Student: The target is a gamma-butyrobetaine hydroxylase-like N-terminal domain-containing protein from Mesangiospermae, possibly just one domain of it: MNQLQTALRRSIHTSPQQTTPRLTKISLHPPKTVEVEFADGSAFNLSAEFLRVHSPAVDSKIRSVGGEKVIYGRRHVGIMSAEPIGNYGLRVAFDDLHKTGIYTWDYFYHLGSNKFTLMRNYIRTLKKHGLSRDPQRRK

The starting binder is an antibody Fv: VH: QVQLVQSGAEVKKPGASVKVSCKAFGYTFTDGMMHWVRQAPGQGLEWVGWIYPITGYANYAQKFQGRVTMTRDTSISTAYMELSRLRSDDTAVYYCARLDTEEPALGIWGQGTMVTVSS VL: DIQMTQSPSSVSASVGDRVTIACRASESISKYLNWYQQRPGKAPQLLIYAASTLQSGVPSRFSGSGSGTDFTLTINSLQPEDFATYYCQQFNSFPPTFGGGTKLEIK

Predicted complex (target, then binder):
């Protein structure tokens, strides 16, 4: 993680200016959180579950419920590793063996800025389908 | 097999809007990003933007900010690109494309949609 | 934006020839360089990603090399189906950008 943090600091230092504020800090706190700060003074603390259920990639093993792919049972998911992609994003691996797409710095800003709405809508979707954030025990 | 199938050719007047569709087959539509790339006749490739189908969040090249909107309908596995206030220099083939691997490279392309903008 | 400069803009060659196409980035793009082939009237097809890794199904006569700012695509023993336009593309920095293309023509 120390070498990854050094690479991430270097990566965000060279990022071009975009329509969203520039990322100024990213700190990985495995297994549970990612912390991000932006040039407009915004700071977000993003949980592993939140990132996992909003992953830009969807595992083909997630079954459809009511015509939707609904991720559930991930309350305790952890961040296993992360890899910088160019100077614009991060690929994350979770301990449920999910392979993410790329979280771009502007996608992190979107997620952080809309965290409560996105999480509320996710929980509402779970309730609609009778699903839970908690993993099911099976024998 | 993974396939992207786009809507048919369009002819538009300057000032109009166009909406191109891209329907995904053979994979989970909300997996990864969908990109849009255009190519004017006899010219090279130009990136327009991408969308994350899982959330609907899109990001655009600066040149297209304010004129392009990328959306999707996950119930029919279809992405859309709408370009407004069309100009003659928007005449191009518009492609949707996505990653085939987890590397940042466009491995899967739609067949293209010709958009002609003429007076 | 990172500018991608391809050279030559066109090349004439015969079946069986070896051809090398160059691509230069205006700043370092590490290994994040892709090559695409586009036959007339068709969509581009990915040939090589990460500078040197062949996409599945691409013949071994294609190879890529380079890192940083200078990259090459090499086609060994040209076949009739290889006469097309080739584009490099960086995906190290937002926005992704393409080279101007190299048209490979039959001599």
């Amino acid at each position: 993680m120390n070498q990854l943090q050094t690479a991430l600091r270097r990566s965000i230092h060279t990022s071009p200016q975009q329509t969203t504020p520039r990322l100024t800090k990213i700190s990985l706190h495995p297994p549970k959180t990612v912390e991000v700060e932006f040039a407009d003074g915004s700071a977000f603390n993003l949980s592993a579950e939140f990132l996992r259920v909003h992953s830009p990639a969807v595992d083909s093993k997630i079954r459809s419920v009511g015509g939707e792919k609904v991720i559930y049972g991930r309350r305790h998911v952890g961040i296993m590793s992360a890899e910088p992609i160019g100077n614009y994003g991060l690929r994350v691996a979770f301990d449920d063996l999910h392979k993410t797409g790329i979280y771009t710095w502007d996608y992190f800003y979107h997620l952080g800025s809309n965290k409560f709405t996105l999480m509320r809508n996710y929980i509402r979707t779970l309730k609609k389908h009778g699903l839970s954030r908690d993993p099911q025990r099976r024998k | 097999q993974v396939q992207l199938v786009q809507s048919g050719a369009e002819v538009k007047k300057p000032g109009a809007s166009v909406k191109v569709s891209c329907k995904a087959f053979g994979y989970t539509f909300t997996d990864g990003m969908m990109h849009w790339v255009r190519q004017a006749p006899g010219q090279g490739l130009e990136w327009v933007g991408w969308i994350y189908p899982i959330t609907g969040y899109a990001n655009y090249a600066q040149k297209f900010q304010g004129r392009v909107t990328m959306t999707r309908d996950t119930s029919i596995s279809t992405a859309y690109m709408e370009l407004s206030r069309l100009r003659s220099d928007d005449t191009a083939v518009y492609y949707c494309a996505r990653l085939d691997t987890e590397e940042p490279a466009l491995g899967i392309w739609g067949q293209g949609t010709m958009v002609t903008v003429s007076s | 934006d990172i500018q991608m400069t391809q050279s030559p803009s066109s090349v004439s060659a015969s079946v069986g020839d070896r051809v090398t196409i160059a691509c230069r980035a205006s700043e370092s793009i590490s290994k994040y360089l892709n090559w695409y082939q586009q036959r007339p009237g068709k969509a581009p097809q990915l040939l090589i990603y990460a500078a040197s890794t062949l996409q599945s199904g691409v013949p071994s006569r294609f190879s890529g090399s380079g890192s940083g700012t200078d990259f090459t695509l090499t086609i060994n023993s040209l076949q009739p189906e290889d006469f097309a336009t080739y584009y490099c593309q960086q995906f190290n920095s937002f926005p992704p950008t393409f080279g101007g293309g190299t048209k490979l023509e039959i001599k």

Where do they meet?

Tutor: All structures and binding outcomes here are computed, not measured. HC and LC mark the antibody's heavy and light chains, unmarked residues are the target's, and numbering is sequential along each chain. The HC covers the loop around P56, the stretch from I102 to T104, and the helix bearing D106 and Y107. The LC mainly meets the turn from I85 to Y88.

Student: What happens with HC P104F, in CDR-H3?

Tutor: The proline rests against I85. This candidate is expected to be a weaker binder than the starting design. Phenylalanine reaches Y88 and I102 as well, but HC Y52 loses a hydrogen bond to T104, so fitting the larger ring may disturb its neighbours.

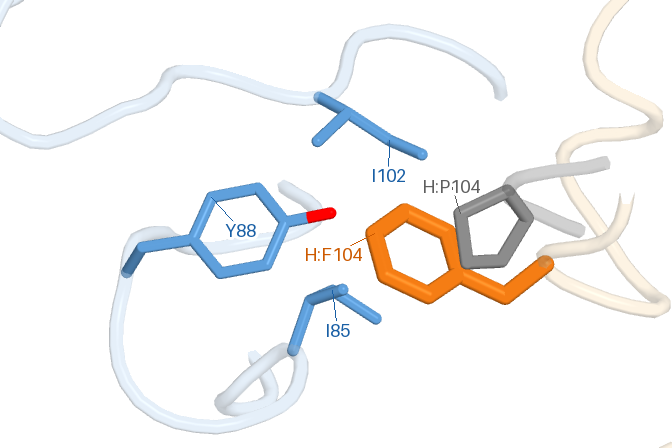
HC P104F is shown with the old side chain gray, the new one orange, and target I85, Y88 and I102 blue. Dashes in these pictures mark polar contacts in a single prediction; the discussion ignores those that don't recur across predictions.

Student: And LC S93T, in CDR-L3?

Tutor: The serine hydrogen-bonds to N87. Predicted binding is essentially unchanged, so the starting design remains the running best. Threonine keeps that bond and leans on P16 and N87, apparently to little benefit.

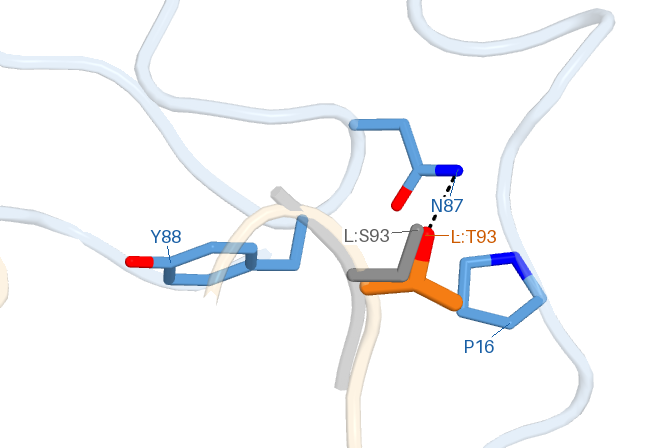
LC S93T is shown with target P16, N87 and Y88.

Student: What about HC T101Y together with LC F94K?

Tutor: HC T101, in CDR-H3, has no lasting contact, while LC F94, in CDR-L3, touches Q18. The pair is predicted to strengthen binding greatly and becomes the running best. The pose shifts. HC Y101 lies against P56, A57, G101 and I102, hydrogen-bonds to the P56 backbone, and bonds to R91 through its own backbone. LC K94 forms a salt bridge with D106. Filling space and pairing charges could both help, and this candidate cannot separate them.

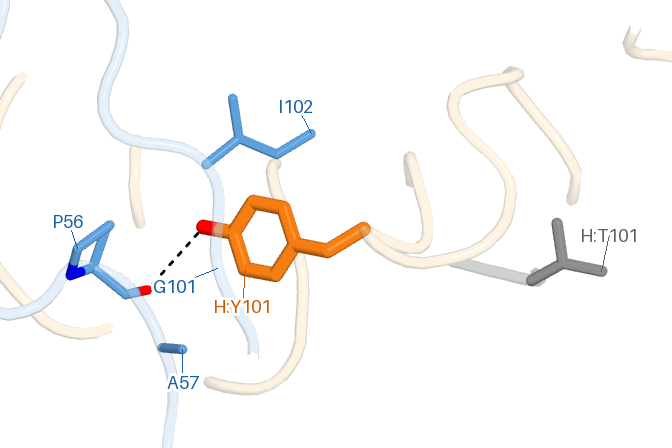
HC T101Y is shown with target P56, A57, G101 and I102, the old binder laid onto the new pose.

Student: With both carried forward, what does HC L99E do?

Tutor: This CDR-H3 leucine makes no consistent contact with the target. By the model, the candidate is far less likely to bind. Glutamate only grazes Y88. The leucine may support the loop from within, where a charge would be costly to bury.

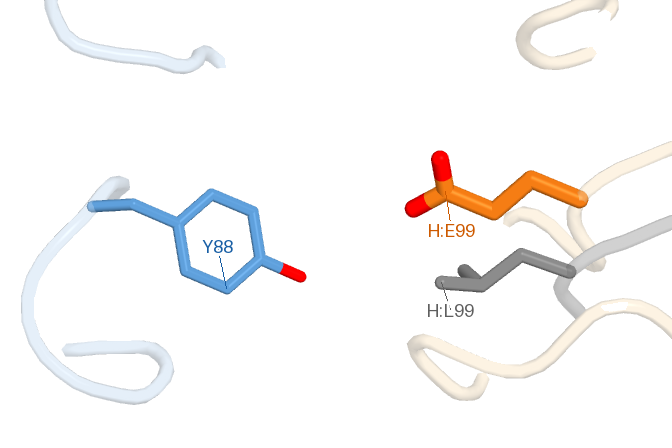
HC L99E appears beside target Y88.

Student: How about HC Y101S with LC N92Y?

Tutor: HC Y101 spans P56 to I102 across the surface, and LC N92, in CDR-L3, shares a backbone hydrogen bond with N87. Together the mutations are predicted to weaken binding. Serine has no stable hold on the target, while LC Y92 keeps the backbone bond and adds contact with G86 and N87. Losing the HC ring seems the likelier cause, though two things change at once.

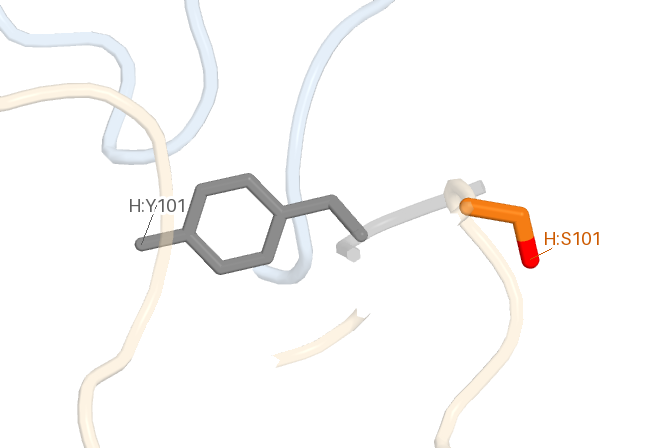
HC Y101S is shown with the old binder laid onto the new pose and no target residue near enough to draw.

Student: And HC Y101S alone?

Tutor: That replaces the same ring at P56 and I102 while leaving the LC untouched. It is also expected to be a weaker binder. The serine again finds no steady partner, and the pose shifts. This points to the tyrosine itself contributing, probably through its reach and broad face.

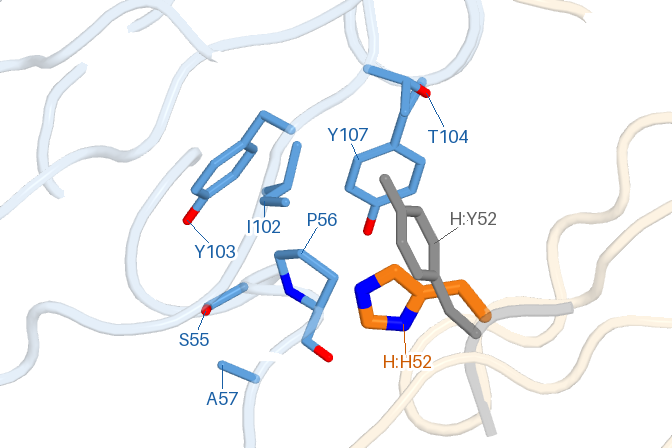
HC Y101S, as a single mutation, is shown with the old binder laid onto the new pose.

Student: What of HC Y52H with LC F91H?

Tutor: A correction on order first: this pair precedes the single HC Y101S candidate, though both are compared with the same running best. HC Y52, in CDR-H2, contacts P56 and Y107 and hydrogen-bonds to I102 and T104. LC F91, in CDR-L3, rests on Y88. The pair is predicted to weaken binding sharply, and no reliable pose emerges. The smaller, more polar histidines may fail at either position.

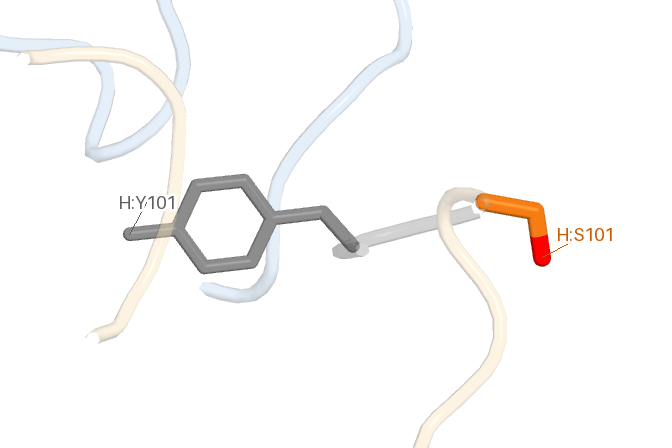
For comparison, the single mutation HC Y101S is shown with no target residue near enough to draw.

Student: How does HC N59Y fare?

Tutor: This CDR-H2 asparagine hydrogen-bonds to D106. The candidate is expected to be a much weaker binder. Tyrosine touches Q18 instead, and the bonds from HC Y57 to the D106 backbone and HC Y101 to the P56 backbone disappear. A compact donor seems to suit this acidic spot better than a bulky ring.

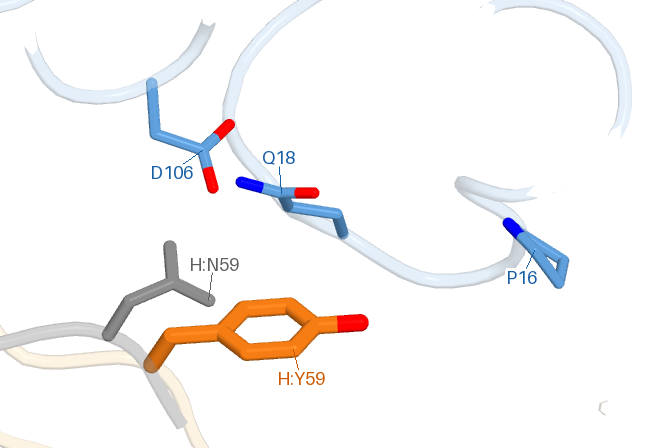
HC N59Y appears with target P16, Q18 and D106.

Student: What about LC F91Y?

Tutor: The phenylalanine sits against Y88. By the model, this candidate is far less likely to bind. There is no dependable pose to explain why, but the added hydroxyl may lack room or a partner in a nonpolar space.

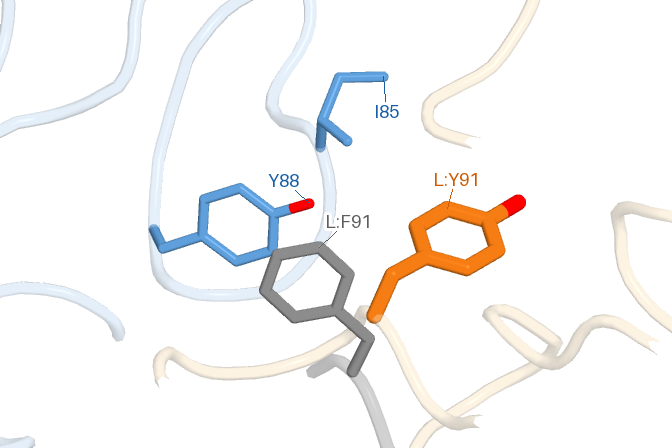
LC F91Y is shown near target I85 and Y88.

Student: And HC P104G?

Tutor: In the running best, the proline only brushes I85, Y88 and I102. Glycine is predicted to weaken binding greatly, leaving the pose uncertain. Such light contacts hardly explain that. Since phenylalanine also does worse here, proline's rigid backbone may be shaping CDR-H3.

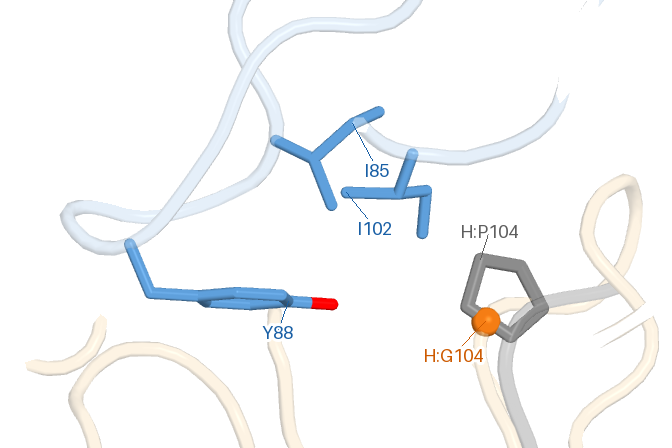
HC P104G appears with target I85, Y88 and I102.

Student: What if HC Y101T is combined with LC N92Y?

Tutor: That restores the original threonine in place of the ring on P56 and I102, and replaces the asparagine bonded to N87. The result is expected to be a weaker binder. Threonine makes no lasting contact. LC Y92 again lies on G86 and N87, which apparently cannot make up for the missing HC ring.

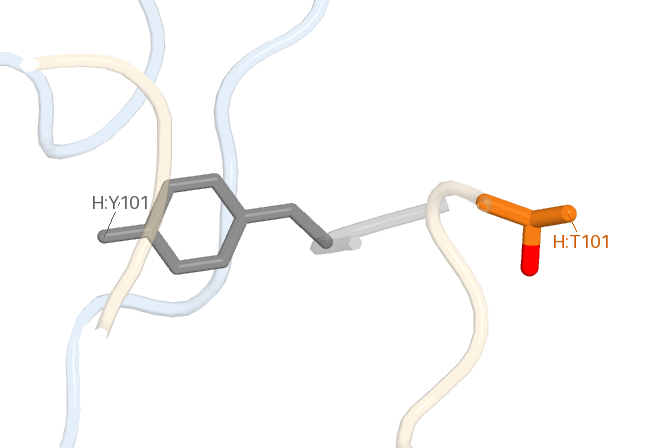
HC Y101T is shown with the old binder laid onto the new pose and no target residue in drawing range.

Student: What does HC Y101N do?

Tutor: The tyrosine covers P56, A57, G101 and I102. With asparagine, the antibody is less likely to bind, by the model. Like serine and threonine, it never settles against the target, suggesting that a small polar group cannot replace the ring.

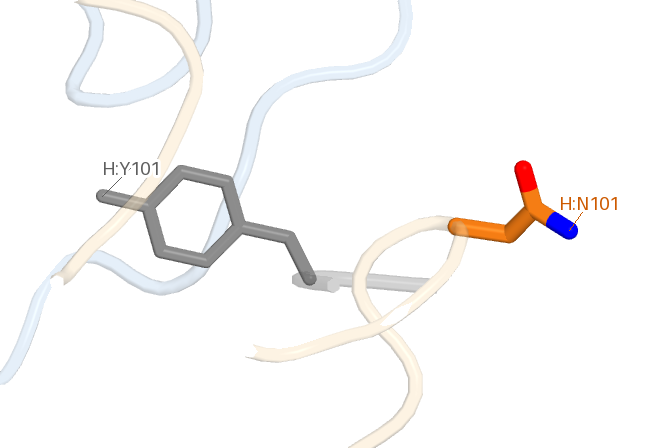
HC Y101N is shown with the old binder laid onto the new pose and no target residue close enough to include.

Student: And HC Y52W?

Tutor: The tyrosine touches P56 and Y107, and bonds to the I102 and T104 backbones and the T104 side chain. Tryptophan is predicted to weaken binding substantially. It contacts P56, T104 and Y107 but makes none of those hydrogen bonds, so the tyrosine hydroxyl probably matters as well as the ring.

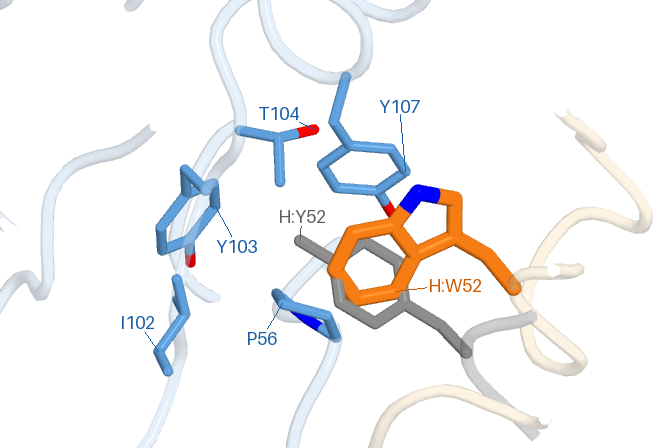
HC Y52W appears among target P56, I102, Y103, T104 and Y107.

Student: How about LC N92Q?

Tutor: The asparagine pairs with N87, backbone to backbone. This candidate is expected to be a far weaker binder and has no trustworthy pose. A backbone bond doesn't explain such sensitivity, though a longer, more flexible side chain might unsettle CDR-L3.

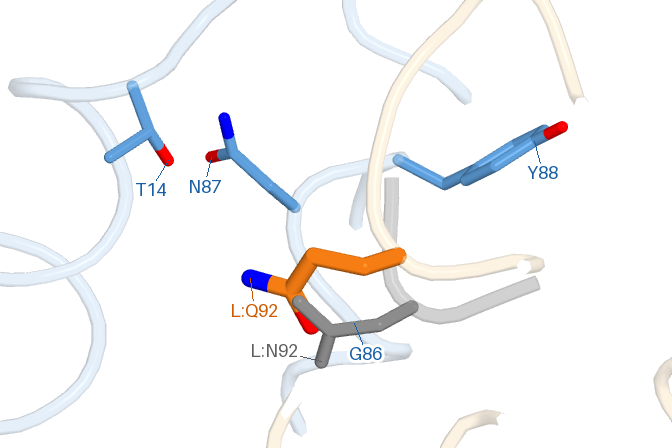
LC N92Q is shown with target T14, G86, N87 and Y88.

Student: And LC N92H?

Tutor: It replaces the same asparagine beside N87. Histidine is predicted to strengthen binding, and this becomes the running best. It preserves the backbone bond and adds contact with G86 and N87. A flat ring plausibly suits the exposed backbone at a glycine turn. Tyrosine makes similar contacts, but appears only alongside the loss of HC Y101, so its own effect is unknown.

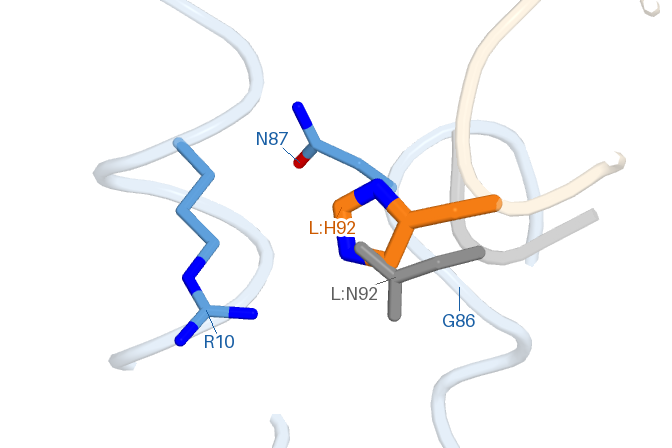
LC N92H is shown with target R10, G86 and N87.

Student: Keeping that histidine, what does LC K94N do?

Tutor: The lysine lies against D106 and forms a salt bridge with it. By the model, this candidate is more likely to bind, and it becomes the running best. Asparagine touches Y88 instead, while in CDR-H1, HC T30 gains hydrogen bonds to the V58 backbone and HC D31 moves from V58 to D59. The salt bridge seems dispensable, and the shorter side chain may let the antibody seat better.

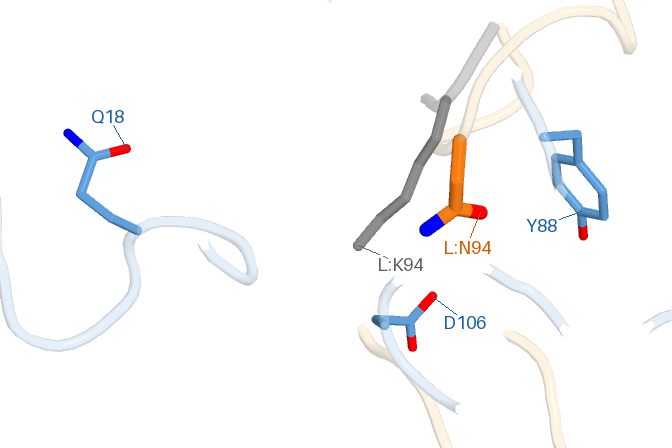
LC K94N appears with target Q18, Y88 and D106.

Student: Which design is best overall?

Tutor: The one carrying HC T101Y, LC N92H and LC F94N relative to the start. It is expected to be a much stronger binder than the starting design, and its interface is predicted with confidence. Its sequence is: VH: QVQLVQSGAEVKKPGASVKVSCKAFGYTFTDGMMHWVRQAPGQGLEWVGWIYPITGYANYAQKFQGRVTMTRDTSISTAYMELSRLRSDDTAVYYCARLDYEEPALGIWGQGTMVTVSS VL: DIQMTQSPSSVSASVGDRVTIACRASESISKYLNWYQQRPGKAPQLLIYAASTLQSGVPSRFSGSGSGTDFTLTINSLQPEDFATYYCQQFHSNPPTFGGGTKLEIK

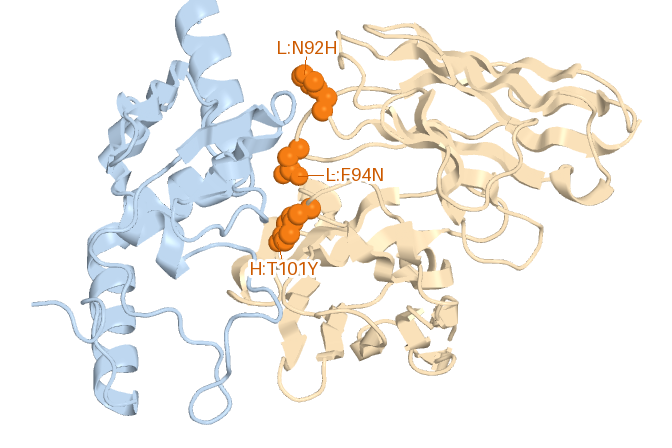
The whole final complex has the target pale blue, the binder pale orange, and side chains that differ from the start as orange spheres.

Student: So what does this target want from a binder?

Tutor: The predictions favor two tyrosines around P56 and I102: HC Y52 and HC Y101, each combining ring contact with hydrogen bonding to the target's backbone. At D106 they favor the compact donor HC N59, with HC Y57 lying along the helix. Around G86 to Y88 they favor nonpolar LC F91, the ring of LC H92, and neutral LC N94 over lysine. HC L99 and HC P104 look worth keeping despite little contact, probably for loop shape.

They disfavor small polar residues at HC 101, tryptophan at HC 52, tyrosine at HC 59, an acid at HC 99, and glycine or phenylalanine at HC 104. Even the seemingly conservative LC F91Y and LC N92Q are predicted to weaken binding greatly.